The target is the SMP-30/Gluconolactonase/LRE-like region domain-containing protein from Verrucomicrobiota.

Target sequence: MLNTDSGNVIAKIDISGDPDEIFYDSKYHRIYTLCGAGKINILDQIDPNTYAVSTKIDTKDGARTGLFVPERQALFVAIPHRGSQDAEIREYKIE

Starting minibinder: MRISVSREGNRMILTFSDGGPPPDLLYRIAAKFASAAYEESEEFRREAERRGVNIDDEAEKFRLFAELLIEAQ

Here is the predicted structure of the unmutated complex.
Amino acid sequence: MLNTDSGNVIAKIDISGDPDEIFYDSKYHRIYTLCGAGKINILDQIDPNTYAVSTKIDTKDGARTGLFVPERQALFVAIPHRGSQDAEIREYKIE
Amino acid sequence: MRISVSREGNRMILTFSDGGPPPDLLYRIAAKFASAAYEESEEFRREAERRGVNIDDEAEKFRLFAELLIEAQ
């Protein structure tokens, strides 16, 4: 887990999978990770220096990149074309 | 390639049929969508008028952004 004040890693205990992108939501003190295995992880702050996975959202295979847009409270996720899987861009509203 | 827009619950989904953009281009289009949700140029508004697209409908706005970006490649 990254400490947003100092850049030090404070805790990594509940990050599952091998995340490809990581975003910090300073409004709600949450971390969002995008995993190419088709998951978004939402990590809630347990204490000032510790975050743990509270929610997992299914995406699609290869959905490893995107952007967090605080003004919309949304993640935009890029899903690549793979065989019968069409390419997509998805807006996931996060409250 | 055909671009369609749909919703599933609170999610907006743009789907690129018939192959879609390569992964790097797909990410660049997503990045433009993220910024375009907060930026509308005079040129974009004029093009929407020419095509008869209602940019107050966010789904139609995103589809137009996607179409214009693809056409510019």

Every structure, gain, loss and unchanged outcome described here is a computational estimate, not a measurement.

## Variant 1

Binder I13 lies against target E88 and R90, F16 against target A87, E88 and I89, and A31 grazes target L67. What does I13F/F16M/A31V do?

Result: The predicted effect is strongly negative, and no reliable pose emerges. The mutations cannot be judged separately, and the starting sequence remains the working design.

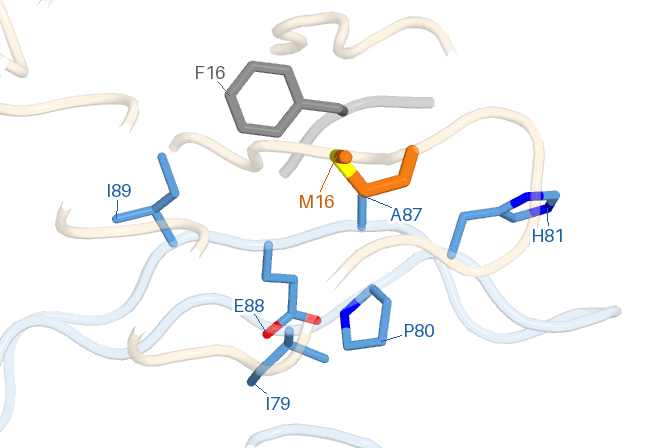
F16M overlaid on the earlier pose near target A87, E88 and I89, with the old side chain gray, the new one orange and target residues blue. In every panel, a dashed line is a polar contact in that particular model; a bond that most other predictions lack is treated as absent in the text.

## Variant 2

F16, on the binder's second strand, also forms a backbone hydrogen bond with target A87. How does F16R fare alone?

Result: It comes out far behind in the prediction, with no dependable placement. A flexible, charged side chain probably cannot replace the ring's nonpolar packing.

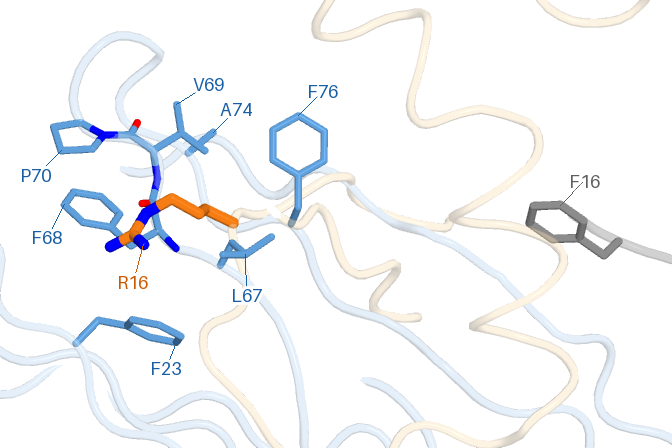
F16R overlaid on the earlier pose, with target L67, V69 and F76.

## Variant 3

In the binder's first helix, A30 touches target I89, and A34 touches target L67 and F76. What follows from A30G/A34E?

Result: The predicted effect is sharply negative. Both new residues only brush the target, and packing is lost elsewhere, although binder E39 gains a salt bridge with target R72. Glycine may weaken the helix, while glutamate brings charge to a nonpolar patch.

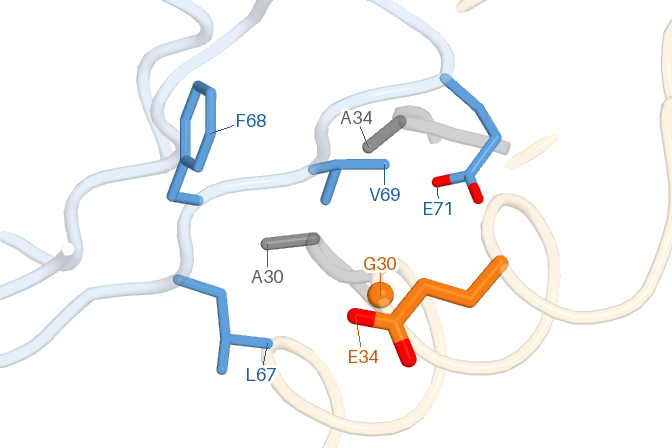
A34E and A30G near target L67, F68, V69 and E71, with the old binder overlaid on the new pose.

## Variant 4

Binder T15 rests on target D86 and E88, and A30 on target I89. How does T15H/A30L compare?

Result: It falls far behind in the prediction. The binder sits differently, and neither new residue keeps a steady contact. Either larger side chain could be responsible.

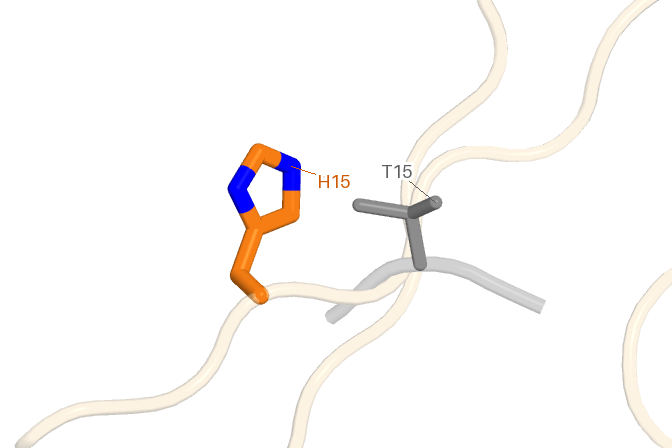
T15H, with the old binder overlaid on the new pose and no target residue close enough to draw.

## Variant 5

Binder F16 covers target A87 to I89, F33 meets target F76 and I89, and A34 meets target L67 and F76. What happens with F16I/F33D/A34K?

Result: The predicted effect is negative. The binder relocates, with I16 forming backbone hydrogen bonds to target I10 and A11, while D33 and K34 hold no lasting contact. Losing nonpolar packing in both strand and helix may disfavor the original site.

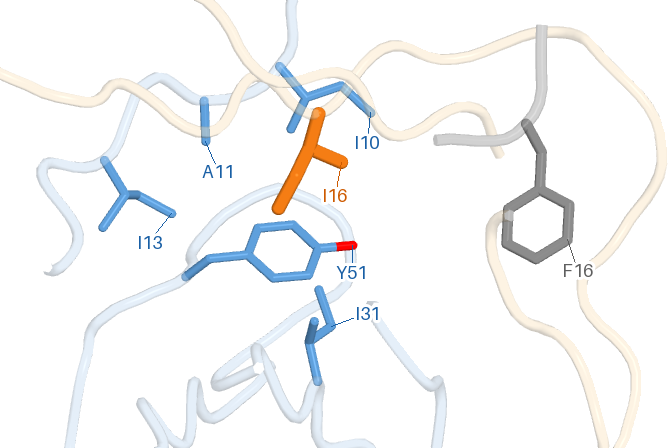
F16I near target I10, A11, I31 and Y51, with the old binder overlaid on the new pose.

## Variant 6

F16L swaps the binder's ring over target A87, E88 and I89 for a smaller nonpolar group. What is the effect?

Result: The variant trails by a wide margin in the prediction and has no convincing pose. Hydrophobicity alone seems insufficient, so the ring's size and flat shape probably matter.

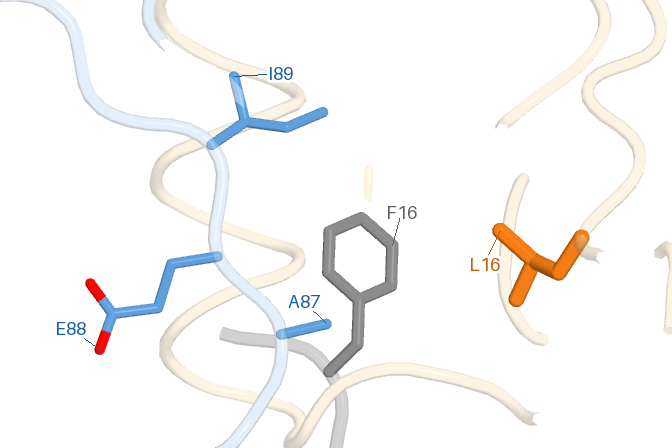
F16L overlaid on the earlier pose beside target A87, E88 and I89.

## Variant 7

Binder M12 and F16 pair through their backbones with target E91 and A87, while loop residue A37 has no stable contact. How does M12F/F16R/A37F fare?

Result: The predicted effect is heavily negative. In a changed pose, F37 touches target A87, while F12 and R16 have no steady partner. F16R was damaging alone and could account for this.

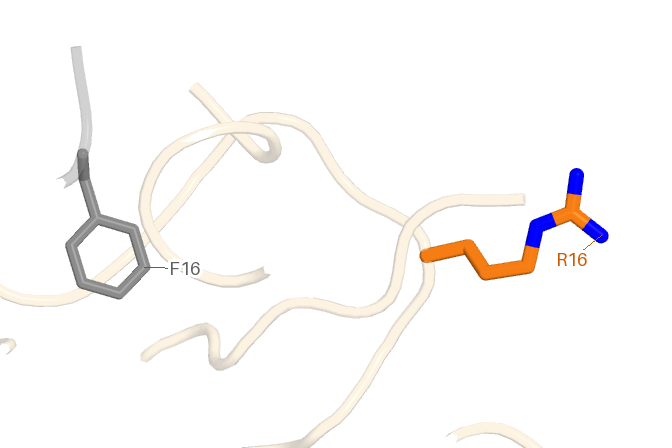
F16R, with the old binder overlaid on the new pose and no target residue within drawing range.

## Variant 8

Binder I13 contacts target E88 and R90, and L14 makes a backbone hydrogen bond with target I89. What does I13L/L14N bring?

Result: It lands far behind in the prediction, without a trustworthy pose. Both mutations alter the strand that pairs with the target, and this variant cannot apportion the loss.

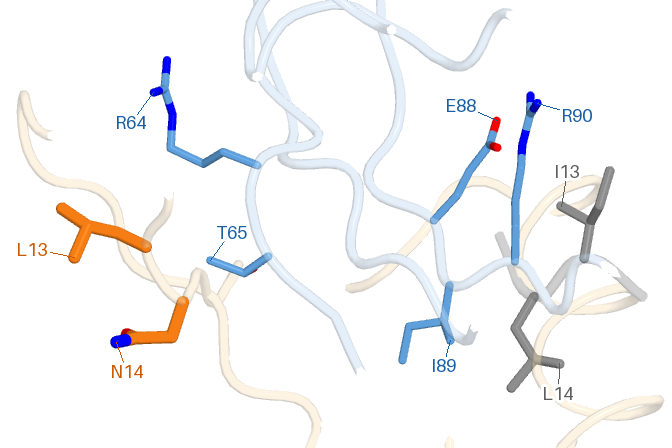
I13L and L14N overlaid on the earlier pose, with target E88, I89 and R90.

## Variant 9

L14N alone changes the binder residue whose backbone pairs with target I89. What happens?

Result: The predicted effect is again strongly negative, with no reliable pose, so L14N suffices to explain the previous loss. Asparagine is polar and a poor strand former, and may unsettle the strand or the binder's core.

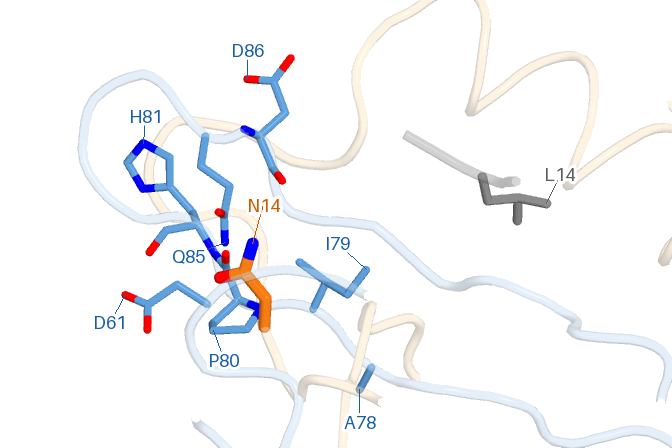
L14N overlaid on the earlier pose, with target A78, I79, P80 and H81.

## Variant 10

P23, in the binder's first helix, has no consistent target contact. What does P23D do?

Result: It comes out ahead in the prediction and becomes the working design. D23 forms a salt bridge with target R82, a likely source of the gain. Binder N10 also gains hydrogen bonds to the backbone of target K93, and binder Y27 shifts from target G66 to A78.

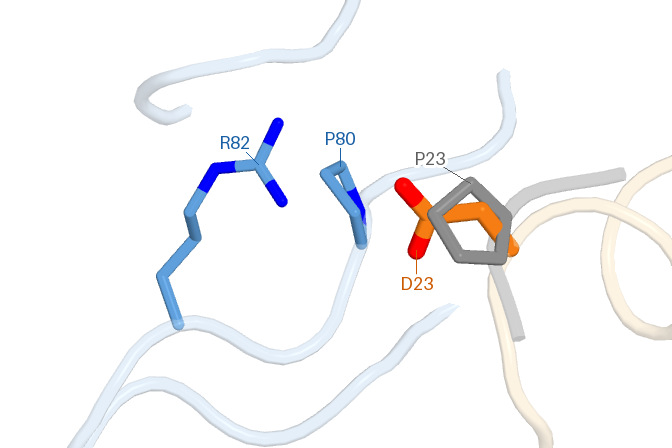
P23D beside target P80 and R82.

## Variant 11

Binder A30 sits against target I89. How does A30L alone compare with the working design?

Result: The predicted effect is severely negative, and no credible pose is found. Leucine probably crowds a close approach between helix and target, which may also explain variant 4.

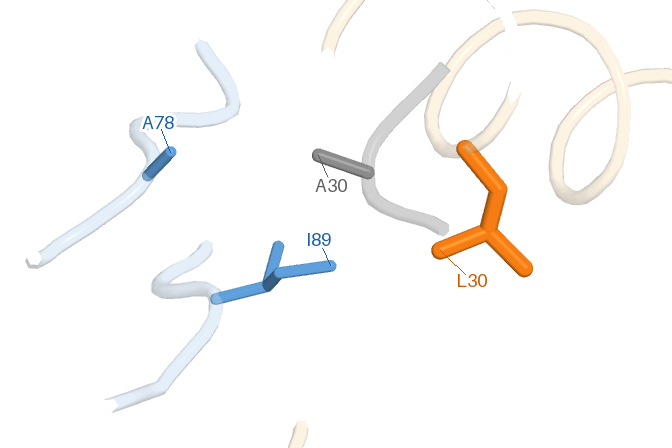
A30L beside target A78 and I89.

## Variant 12

Binder M12 pairs with target E91, loop residue D18 skims target D86, and A30 meets target I89. What comes of M12L/D18E/A30L?

Result: It finishes far behind in the prediction, with its placement uncertain. A30L does this alone, so little can be inferred about the other mutations.

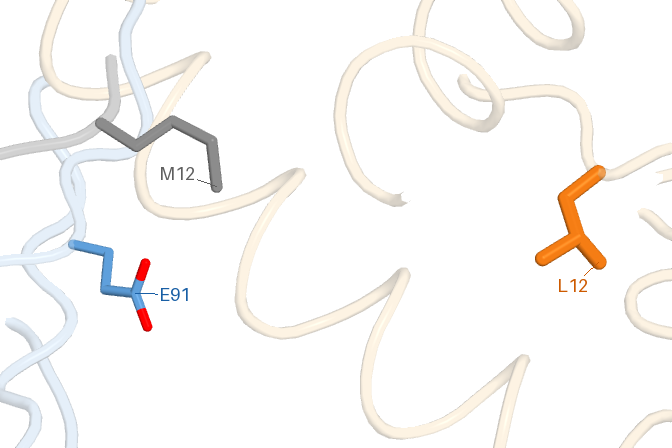
M12L overlaid on the earlier pose beside target E91.

## Variant 13

In the working design, binder F33 touches target F76, and F62, in the third helix, touches target E91. How does F33I/F62Y fare?

Result: The predicted effect is positive, and both mutations are carried forward. I33 keeps the contact with F76, while Y62 stays against E91 and adds hydrogen bonds to it and to target R72. The new hydroxyl plausibly suits these charged neighbors, though neither mutation is tested alone.

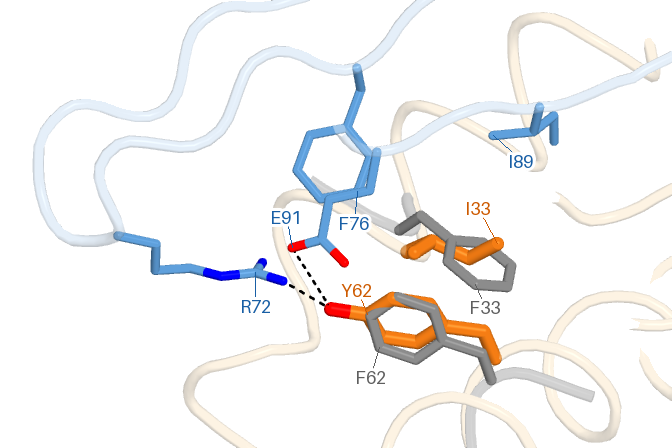
F62Y and F33I among target R72, F76, I89 and E91.

## Variant 14

Binder M12 bonds through its backbone to target E91, while S35 and A36, where the first helix ends, lack steady contacts. What does M12L/S35T/A36G do?

Result: This variant pulls ahead in the prediction and becomes the working design. L12 keeps the backbone bond, T35 brushes target L67 and R72, G36 brushes R72, and binder F16 regains packing on target E88. These small changes do not clearly explain the gain or single out a mutation.

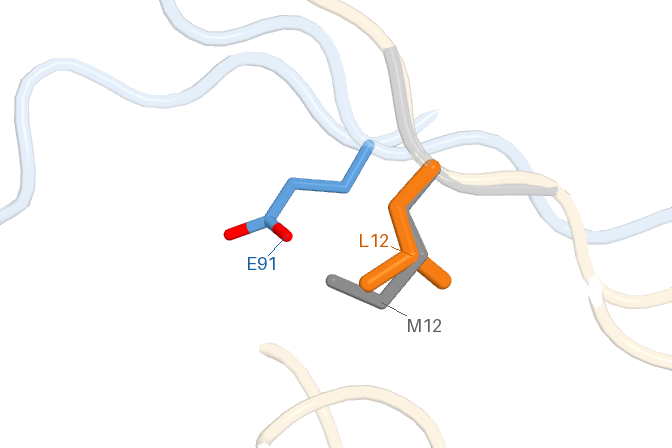
M12L beside target E91.

## Variant 15

Binder loop residue N10 hydrogen-bonds to the backbone of target K93 through both its backbone and its side chain. What changes with N10D?

Result: The predicted effect is about neutral, and the working design keeps N10. D10 retains only the backbone pairing, and binder I33 loses a backbone hydrogen bond to target R72. The lost bonds appear to matter little.

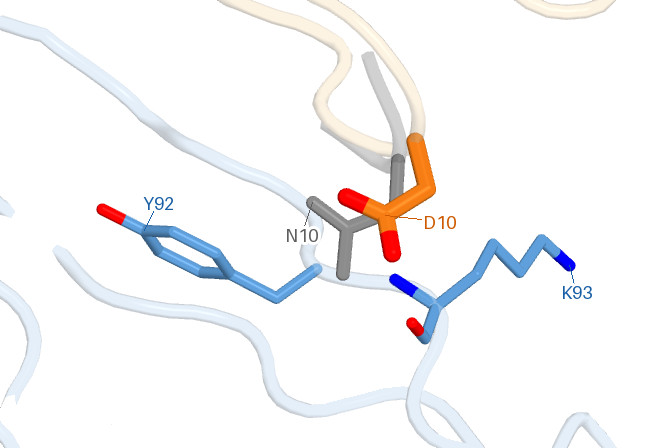
N10D beside target Y92 and K93.

## Variant 16

Binder R11 lies on target Y92 near the like-charged R90, A34 touches target L67 and F76, and T35 grazes target L67 and R72. How does R11K/A34L/T35S compare?

Result: It drops far behind in the prediction. K11 behaves like R11, S35 loses touch, and L34 additionally reaches target V69. Binder Y62 loses its contacts with target F76 and E91. The bulkier L34 may push the helices out of position, but its effect is not isolated.

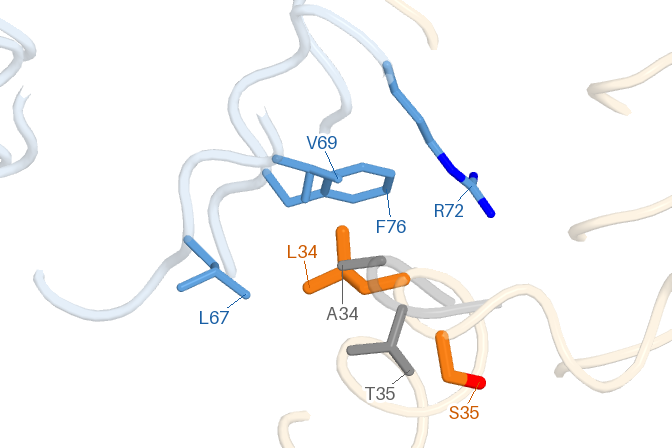
A34L and T35S near target L67, V69, R72 and F76.

## Variant 17

Binder I33 rests on target F76, and its backbone hydrogen-bonds to target R72. What does I33K do?

Result: The prediction is essentially level, so I33 stays. K33 still touches F76 and forms a salt bridge with target E91, but the R72 bond goes, as does binder A34's packing on target L67. Gains and losses may cancel.

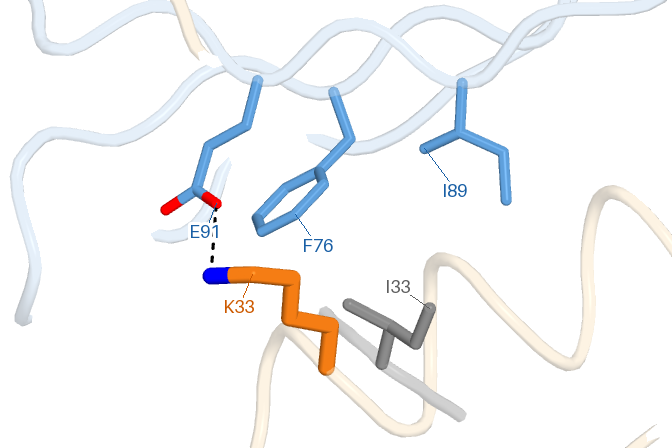
I33K near target F76, I89 and E91.

## Variant 18

I33W puts a large ring where the binder's isoleucine meets target F76 and R72. What is the outcome?

Result: The predicted effect is roughly neutral, and the working design stands. W33 keeps both contacts and extends to target I89 and E91, while binder E58 loses a salt bridge with target K93. The position seems to have spare room, with little reward for filling it.

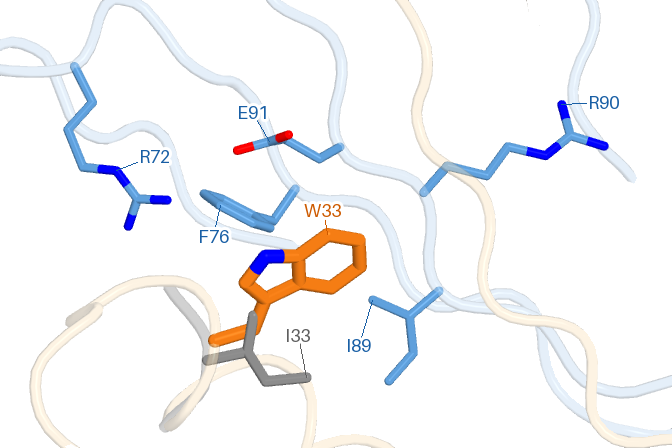
I33W among target R72, F76, I89, R90 and E91.

## The resulting design

The best design is variant 14, carrying M12L/P23D/F33I/S35T/A36G/F62Y. It comes out far ahead of the start in the prediction, with a confidently modelled interface.

Final sequence: MRISVSREGNRLILTFSDGGPPDDLLYRIAAKIATGAYEESEEFRREAERRGVNIDDEAEKYRLFAELLIEAQ

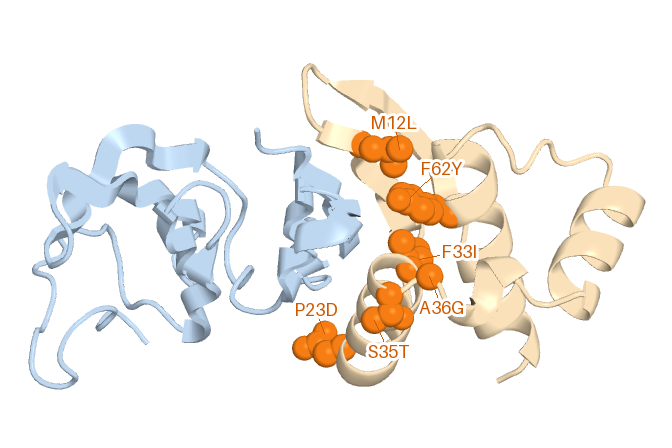
The whole final complex, with the target pale blue, the binder pale orange and side chains that differ from the start as orange spheres.

## What this target wants

The predictions favor a binder strand whose positions 10, 12, 14 and 16 pair backbone to backbone with target K93, E91, I89 and A87. Side chains matter here too: phenylalanine is preferred at 16 over leucine or arginine, and leucine at 14 over asparagine. Position 12 accepts methionine or leucine, and position 10 asparagine or aspartate.

Binder helix residues L26, Y27, I29, A30, I33 and A34 cover a largely nonpolar target surface around L67, F76, A78 and I89. Alanine is favored at 30, and probably at 34, although replacements there come only in combinations. Position 33 is more permissive, accommodating phenylalanine, isoleucine, lysine or tryptophan with their nonpolar surface against F76.

Polar partners appear useful around the edges. Tyrosine at binder position 62 hydrogen-bonds to target E91, and aspartate at 23 is favored, though its salt bridge to target R82 is not among the final model's steady contacts. The predictions argue most clearly against removing the ring at 16, making 14 polar and adding bulk at 30.